# Mutational analysis of a nanobody against a bacterial cytoplasmic protein

The target is a bacterial cytoplasmic protein, or possibly one domain of it: MAKRNDATIPLPAESDPDKYRIVFENERVRVYDYKDKPGDKTKLHHHDAFILHTLSPFKRKLTFENGESVVREFKGGETIWSEAQNHIGENVGDTNTHVLIIELK

The starting nanobody is: QVQLVESGGGLVQAGGSLRLSCAASGSTFSIDVMGWYRQAPGKQRDFLAVIQTSGSTNYADSVKGRFTISRDNAKNTAYLQMNSLKVEDTAVYYCAAPYKWDLLIKYWGQGTQVTVSS

A model of the two together, with the target as the first chain:
Amino acid sequence: MAKRNDATIPLPAESDPDKYRIVFENERVRVYDYKDKPGDKTKLHHHDAFILHTLSPFKRKLTFENGESVVREFKGGETIWSEAQNHIGENVGDTNTHVLIIELK
Amino acid sequence: QVQLVESGGGLVQAGGSLRLSCAASGSTFSIDVMGWYRQAPGKQRDFLAVIQTSGSTNYADSVKGRFTISRDNAKNTAYLQMNSLKVEDTAVYYCAAPYKWDLLIKYWGQGTQVTVSS
Repeated sequence: MAKRNDATIPLPAESDPDKYRIVFENERVRVYDYKDKPGDKTKLHHHDAFILHTLSPFKRKLTFENGESVVREFKGGETIWSEAQNHIGENVGDTNTHVLIIELK
Repeated sequence: QVQLVESGGGLVQAGGSLRLSCAASGSTFSIDVMGWYRQAPGKQRDFLAVIQTSGSTNYADSVKGRFTISRDNAKNTAYLQMNSLKVEDTAVYYCAAPYKWDLLIKYWGQGTQVTVSS
């Protein structure tokens, strides 16, 4: 159900260009360098399925369209998979976020 | 290949306490993050608390100070101590976890009913 209003849900660099910077893209993948600070919160945006690789420790809350949320603390150097989703992200820790997000087209 | 089983729910008077348990079994090496959620009738499932093997925790504002999450890593069991219960805390309580290498929750327990009477 993540795509009911796909035309209205922006991509990460569209919704939060101050936080999501595209650092590589071809016909198969798109890579974001994502950064934020404690208390920062994104707008709702869409991710294709991706690998997340953390470059710093941080604690993040994701809130989905159905209102459910998950909270997780990461160490630097973690590699995590995710299916495609629409979410709002929030830094709920006390350190800056720095992560690479490798989306698969 | 992981099962989560909640226990400890029941009927309790407002102001009382309950302690919920969530035991993980199966391929438990794939579990680092364990969380508690609740769903009241007609409402969406709400995040309550999460704990990692490191001891790192996070709480929803609505329960901070009243609920405490803990875990016994050797038993792969998470606990939710619920104090100062209110009628508004009445819900089905769920334990949940992602795979270690997945961002999204993969495993949910069956839920345990908590009913707080006035």

Residues are numbered sequentially along each chain, without an antibody numbering scheme. The site consists mainly of target β-strands. The nanobody's framework lies along target residues Asn66 to Val71, while CDR2 meets target Lys59, Val71 and Glu73. CDR3 forms backbone hydrogen bonds with target Trp81 and reaches a hydrophobic group of target side chains that includes Phe50, Leu62, Phe64 and Phe74.

All structures and binding effects described here are computed, and experiments would be needed to confirm them. Each mutant is made from, and compared with, the working design, meaning the best one obtained so far.

## 1. Q52E

The Q52E mutant is a poorer predicted binder than the starting design. Gln52, in CDR2, rests against target Glu73 and hydrogen-bonds to its backbone, whereas the mutant has no reliably modelled pose. Glutamate lacks the amide's hydrogen-bond donor and would bring a negative charge near Glu73, either of which could explain the decline. Gln52 is retained.

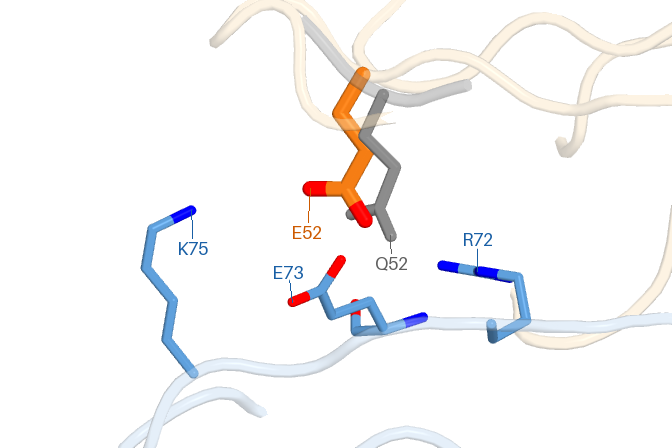
Q52E beside target Arg72, Glu73 and Lys75, with the old side chain in gray, the new one in orange and target residues in blue. Here and below, any dashes link polar atoms that lie close in one sampled model; the text counts only contacts that most of the models share.

## 2. Q52E and S56F

Combining Q52E with S56F gives a far poorer predicted binder. Gln52 and Ser56 both hydrogen-bond to target Glu73, the first to its backbone and the second to its side chain. Neither replacement side chain would normally donate such a bond, which may be why the model cannot place this mutant with confidence. Both mutations are discarded.

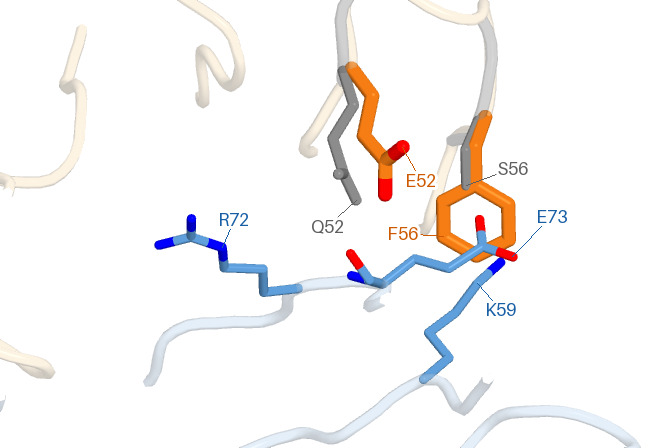
Q52E and S56F laid onto the earlier design's pose, near target Lys59, Arg72 and Glu73.

## 3. N58V

N58V makes the nanobody a far better predicted binder and becomes part of the working design. Like the asparagine it replaces, Val58 in CDR2 lies against target Lys59 and Val71. The gain probably reflects chemistry, since a nonpolar side chain suits a valine and the aliphatic stem of a lysine better than an amide does. It comes despite the loss of a hydrogen bond from the backbone of binder Asp102 to target Arg72.

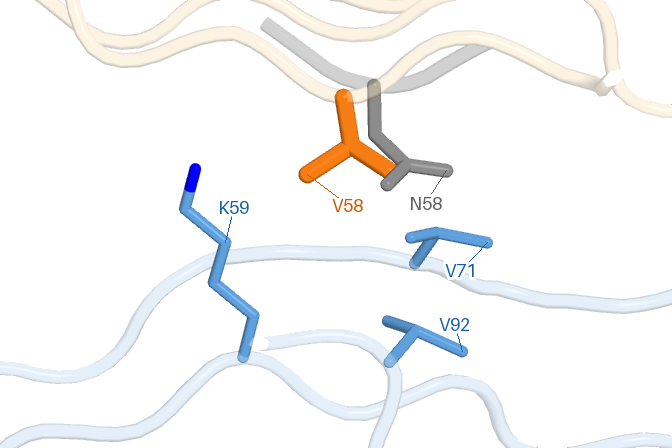
N58V with target Lys59, Val71 and Val92.

## 4. S56F

Introduced alone, S56F yields a poorer predicted binder. The ring gives up serine's hydrogen bond to target Glu73 and spreads across target Lys59, Arg72 and Glu73. Binder Ser54 picks up a bond to Glu73, but Val58 loses touch with target Lys59, and framework residues Gln44 and Arg45 lose their packing against target Gly67 and Glu68. In this background the new contacts apparently do not repay the losses, so Ser56 stays.

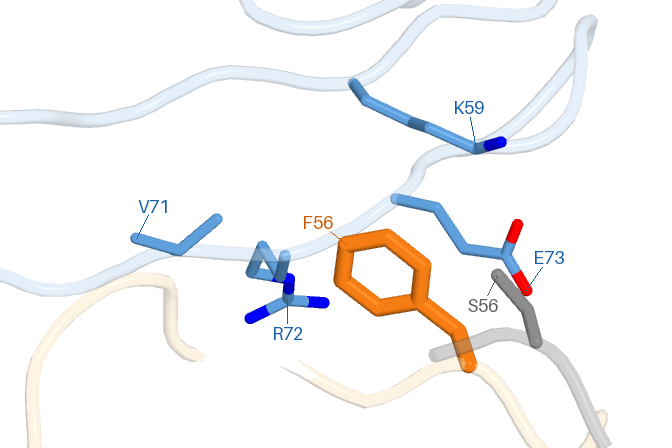
S56F with target Lys59, Val71, Arg72 and Glu73.

## 5. L104P

With L104P in CDR3, the nanobody is a far poorer predicted binder. Proline still touches target Phe64, as leucine does, but the pose shifts. Binder Trp101 gains contact with target Leu62, Arg72 and Phe74, while binder Arg45 loses its salt bridge to target Glu68. Proline's constrained backbone plausibly reshapes the loop and unsettles the framework contacts, and Leu104 is kept.

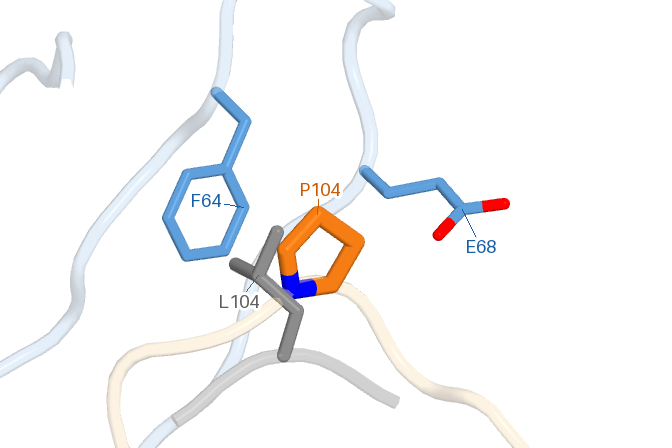
L104P near target Phe64 and Glu68, with the old binder laid onto the new pose.

## 6. S56G and D102Y

The mutant carrying S56G and D102Y is a far poorer predicted binder and is set aside. No dependable pose emerges for it. Glycine removes the hydroxyl that bonds to target Glu73, while tyrosine adds bulk in CDR3, where Asp102 only grazes target Arg72, Ile80 and Trp81. Either mutation could be responsible.

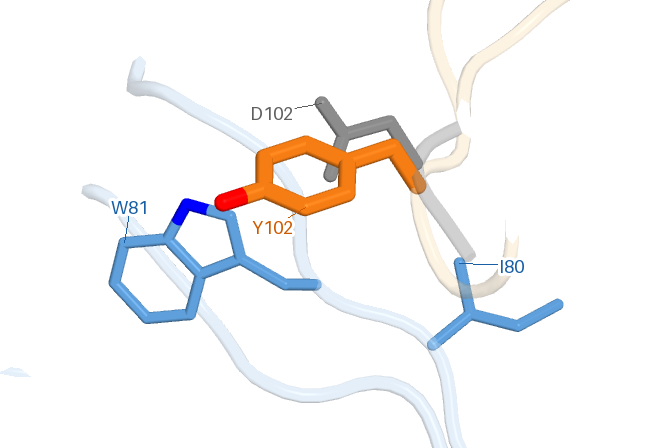
D102Y with target Ile80 and Trp81.

## 7. D32W

D32W, in CDR1, produces a poorer predicted binder. In the working design, Asp32 forms a salt bridge with target Arg72. Tryptophan instead lies against target Arg72, Phe74 and Ile80, and binder Leu103 loses contact with Phe74, although its backbone gains a bond to Arg72. The larger hydrophobic surface seems not to make up for the lost charge pair and the altered CDR3 packing. Asp32 remains.

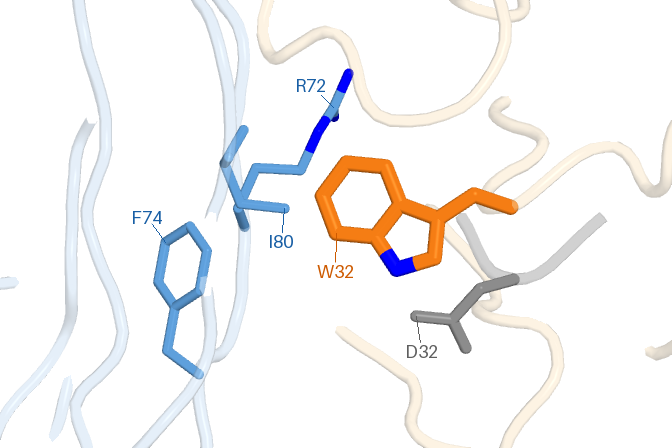
D32W with target Arg72, Phe74 and Ile80.

## 8. T57N

The T57N mutant is an essentially equivalent predicted binder. This CDR2 position hydrogen-bonds to target Lys59 through its backbone, which asparagine does just as threonine does. The side chain probably matters little, and the working design is unchanged.

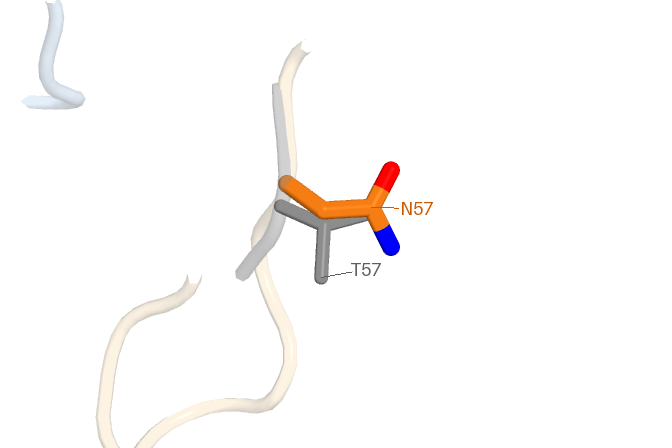
T57N, with no target residue close enough to be drawn.

## 9. S56I

S56I results in a far poorer predicted binder and is not adopted. Ser56 touches and hydrogen-bonds to target Glu73, but with isoleucine the binding mode becomes uncertain. A branched hydrocarbon cannot bond to the carboxylate and may fit awkwardly beside it, though there are no trustworthy contacts to confirm this.

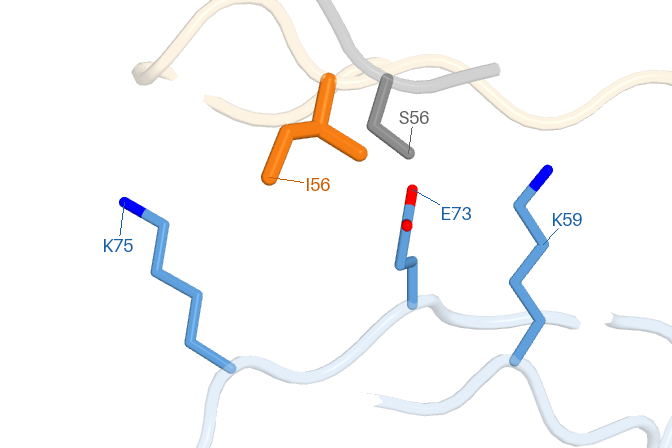
S56I with target Lys59, Glu73 and Lys75.

## 10. I105F

The CDR3 mutation I105F gives a better predicted binder and is carried forward alongside Val58. Isoleucine contacts target Val70, and phenylalanine keeps that contact while extending to target Arg72, whose side chain can lie favorably against an aromatic ring. The backbones of binder Asp102 and Leu103 also gain hydrogen bonds to Arg72, and binder Leu104 reaches target Glu83. The ring may therefore help seat the whole loop.

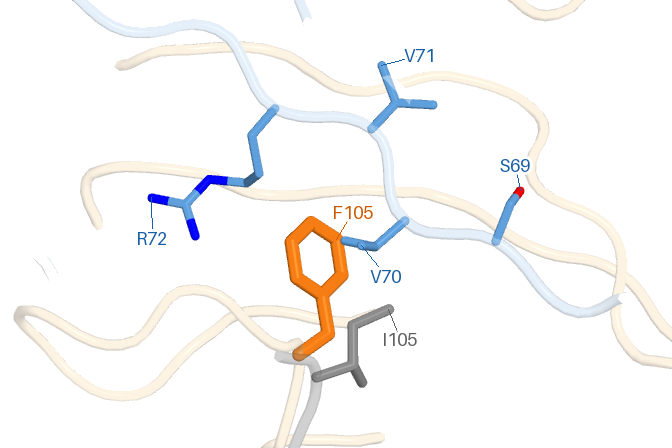
I105F with target Ser69, Val70, Val71 and Arg72.

## 11. V58N and D102E

Together, V58N and D102E make a poorer predicted binder, and neither is kept. The restored Asn58 touches target Lys59 but lacks valine's contact with target Val71. Glu102 preserves the backbone bond to target Arg72 and reaches target Trp81, but places its charge close to the like charge of target Glu83. The reversion agrees with mutant 3, although repulsion at position 102 could also contribute.

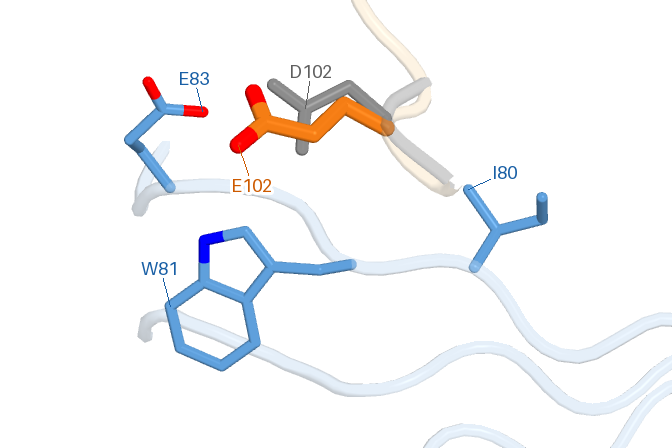
D102E with target Ile80, Trp81 and Glu83.

## 12. L103W and F105M

A poorer predicted binder also results from pairing L103W with F105M. Leu103 nestles among target Phe50, Leu62, Phe74 and Ser82. Tryptophan adds target Leu52, Arg60 and Arg72 and keeps the backbone pairing with target Trp81, but loses Ser82 and the backbone bond to Arg72. Met105 merely brushes target Val70, giving up the ring's contact with Arg72. The two effects cannot be separated, and Leu103 and Phe105 both stay.

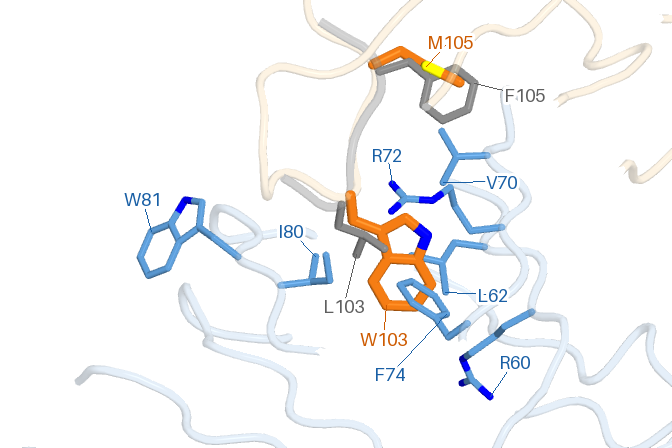
L103W and F105M with target Arg60, Leu62, Val70, Arg72, Phe74, Ile80 and Trp81.

## 13. S56F and V58Y

The S56F and V58Y double mutant is a better predicted binder and becomes the working design. Phe56 trades the hydrogen bond to target Glu73 for broad contact with target Lys59, Val71, Arg72 and Glu73. Tyr58 keeps Val71 and exchanges Lys59 for target Val92. Binder Tyr37, Phe47 and Val50 gain packing against target Glu68, Ser69 and Val71 respectively, while binder Gln44, Arg45 and Leu104 give up some contacts.

S56F was unfavorable in mutant 4, so its effect may depend on its surroundings, which now include Tyr58 and Phe105. The two CDR2 rings could be covering complementary patches, but without a V58Y single mutant the gain belongs to the pair.

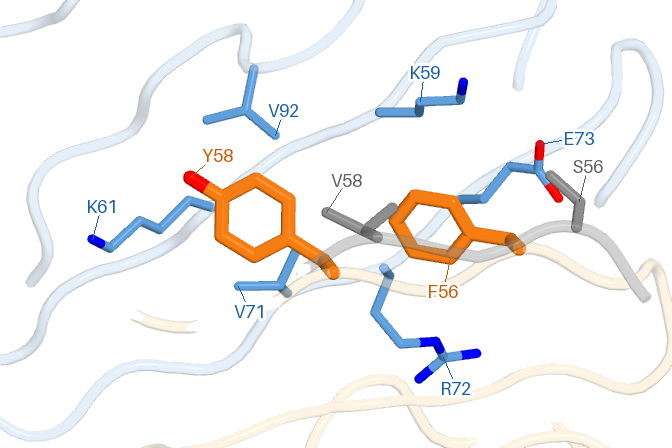
S56F and V58Y with target Lys59, Lys61, Val71, Arg72, Glu73 and Val92.

## 14. V50Y and L104P

Adding V50Y and L104P leaves a far poorer predicted binder, and both are dropped. Val50 in CDR2 sits against target Val71, and Leu104 against target Phe64, but the mutant cannot be positioned reliably. Tyrosine may crowd the surface around Val71. However, L104P was already damaging alone, so little can be concluded about position 50.

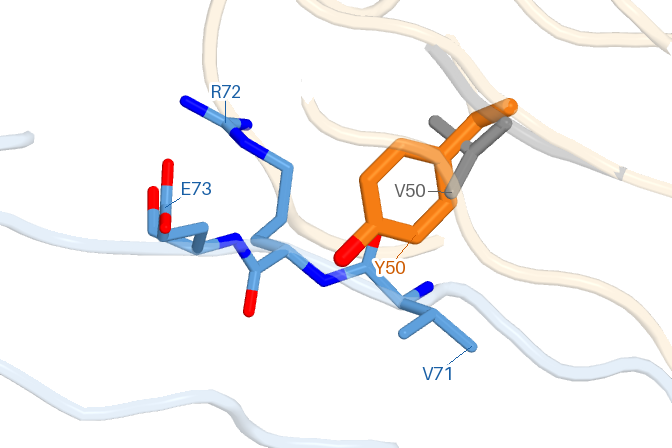
V50Y laid onto the earlier design's pose, near target Val71, Arg72 and Glu73.

## 15. Y58N

Y58N turns the working design into a far poorer predicted binder. Asparagine still touches target Val71 but no longer reaches target Val92. Binder Phe47 and Val50 also lose Val71, and binder Tyr37 loses its hydrogen bond to the backbone of target Ser69, although Phe105 gains contact with target Val70. Tyr58, which is retained, appears to support the neighboring contacts as well as its own.

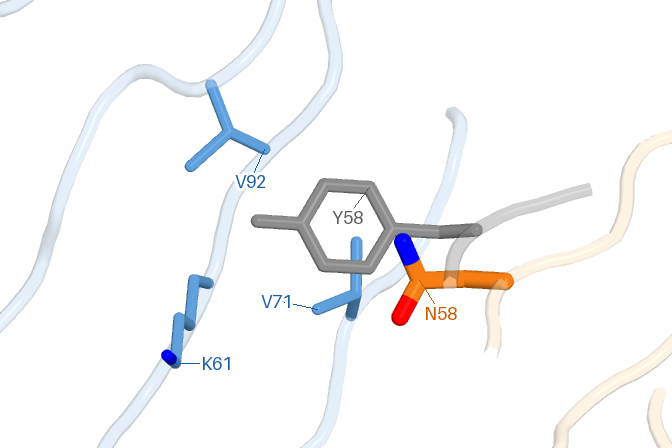
Y58N with target Lys61, Val71 and Val92.

## 16. S54L

The S54L mutant is a poorer predicted binder. Since Ser56 was replaced, Ser54 has provided CDR2's hydrogen bond to the side chain of target Glu73. Leucine forfeits it and makes only glancing contact with target Lys75, which likely explains the decline. Ser54 is kept.

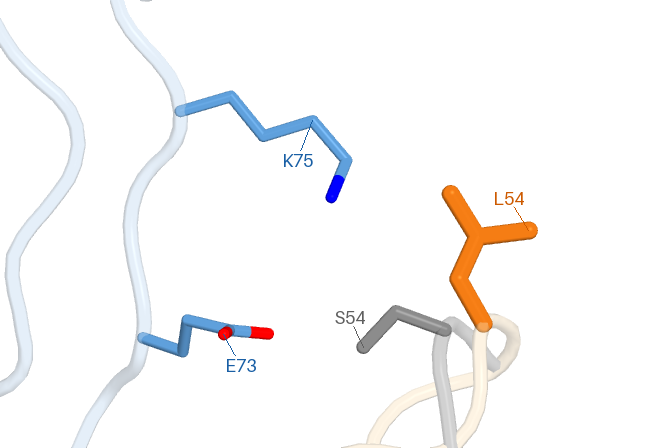
S54L with target Glu73 and Lys75.

## 17. Y58F

With Y58F, the nanobody is about as good a predicted binder as before. Phenylalanine covers target Val71 and Val92 just as tyrosine does, suggesting that the ring matters and the hydroxyl is dispensable. The working design keeps Tyr58.

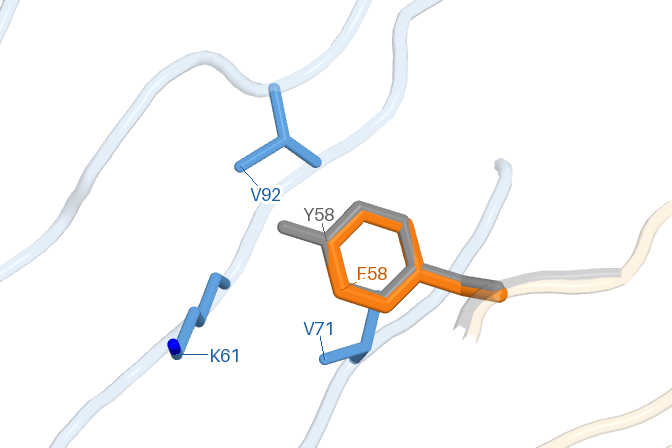
Y58F with target Lys61, Val71 and Val92.

## 18. D102M

D102M gives a comparable predicted binder and is not taken up. Methionine maintains the backbone hydrogen bond to target Arg72 and adds contact with target Trp81, while binder Lys106 loses its salt bridge to target Glu83. These changes may offset each other, and the aspartate's charge appears unnecessary.

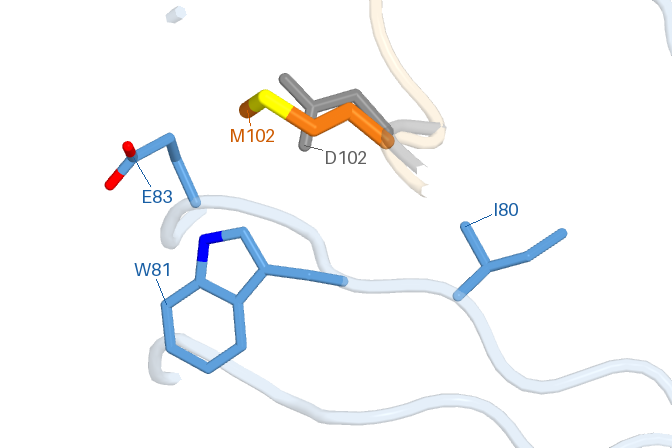
D102M with target Ile80, Trp81 and Glu83.

## 19. Y58D

The Y58D mutant is a far poorer predicted binder and is discarded. Aspartate touches target Val71 but loses target Val92. Binder Tyr37 loses its contacts with target Glu68 and Ser69, and binder Phe47 slips from Val71 to target Val70, which binder Val50 now also touches. As with asparagine, a short polar side chain seems ill suited to this nonpolar patch, and covering a charge probably adds to the cost.

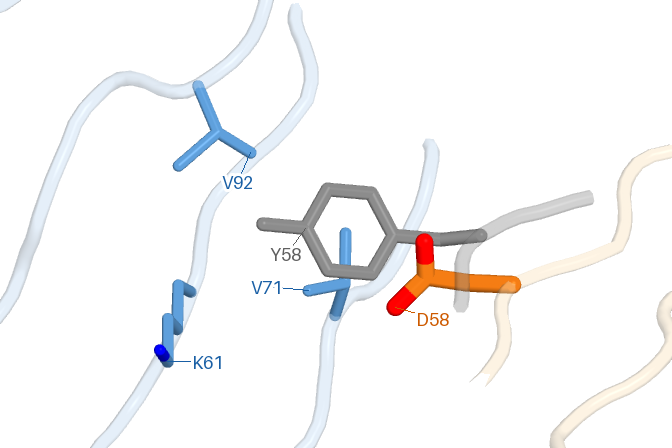
Y58D with target Lys61, Val71 and Val92.

## The resulting design and the target's preferences

The best design overall is mutant 13, which differs from the start by S56F, N58Y and I105F. It is a far better predicted binder than the starting nanobody, and its interface is modelled with confidence.

Its sequence is: QVQLVESGGGLVQAGGSLRLSCAASGSTFSIDVMGWYRQAPGKQRDFLAVIQTSGFTYYADSVKGRFTISRDNAKNTAYLQMNSLKVEDTAVYYCAAPYKWDLLFKYWGQGTQVTVSS

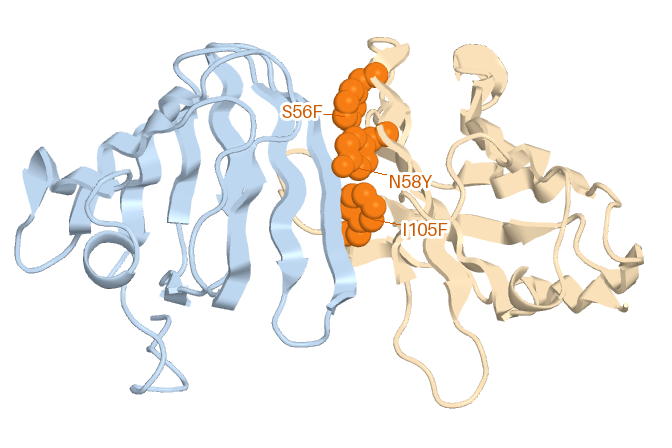
The whole final complex, with the target in pale blue, the binder in pale orange and the side chains that differ from the start as orange spheres.

The predictions favor nonpolar cover for target Val71 and Val92. Binder position 58 gives the clearest evidence: valine improves on asparagine, and tyrosine and phenylalanine serve equally well beside Phe56. Binder Phe47 and Val50 complete the packing around Val71. Target Glu73 is best met by neutral hydrogen-bond donors, here binder Gln52 and Ser54. Phenylalanine at binder position 56 succeeds only in the design that also carries Tyr58 and Phe105.

In CDR3, the models favor keeping Leu103 among the target's hydrophobic side chains and Leu104 against target Phe64, together with the backbone bonds to target Arg72 and Trp81. Phenylalanine is preferred to isoleucine at position 105, although it is not among the main contacts in the final model. Framework Tyr37 and Arg45 hold target Ser69 and Glu68. Binder positions 57 and 102 work largely through their backbones and tolerate asparagine and methionine, respectively.

The predictions disfavor asparagine or aspartate at binder position 58, glutamate at 52, leucine at 54, isoleucine at 56 and proline at 104. They also caution against trading a polar interaction for bulk alone, as with tryptophan at position 32, since a side chain that touches more of this target does not necessarily make a better predicted binder.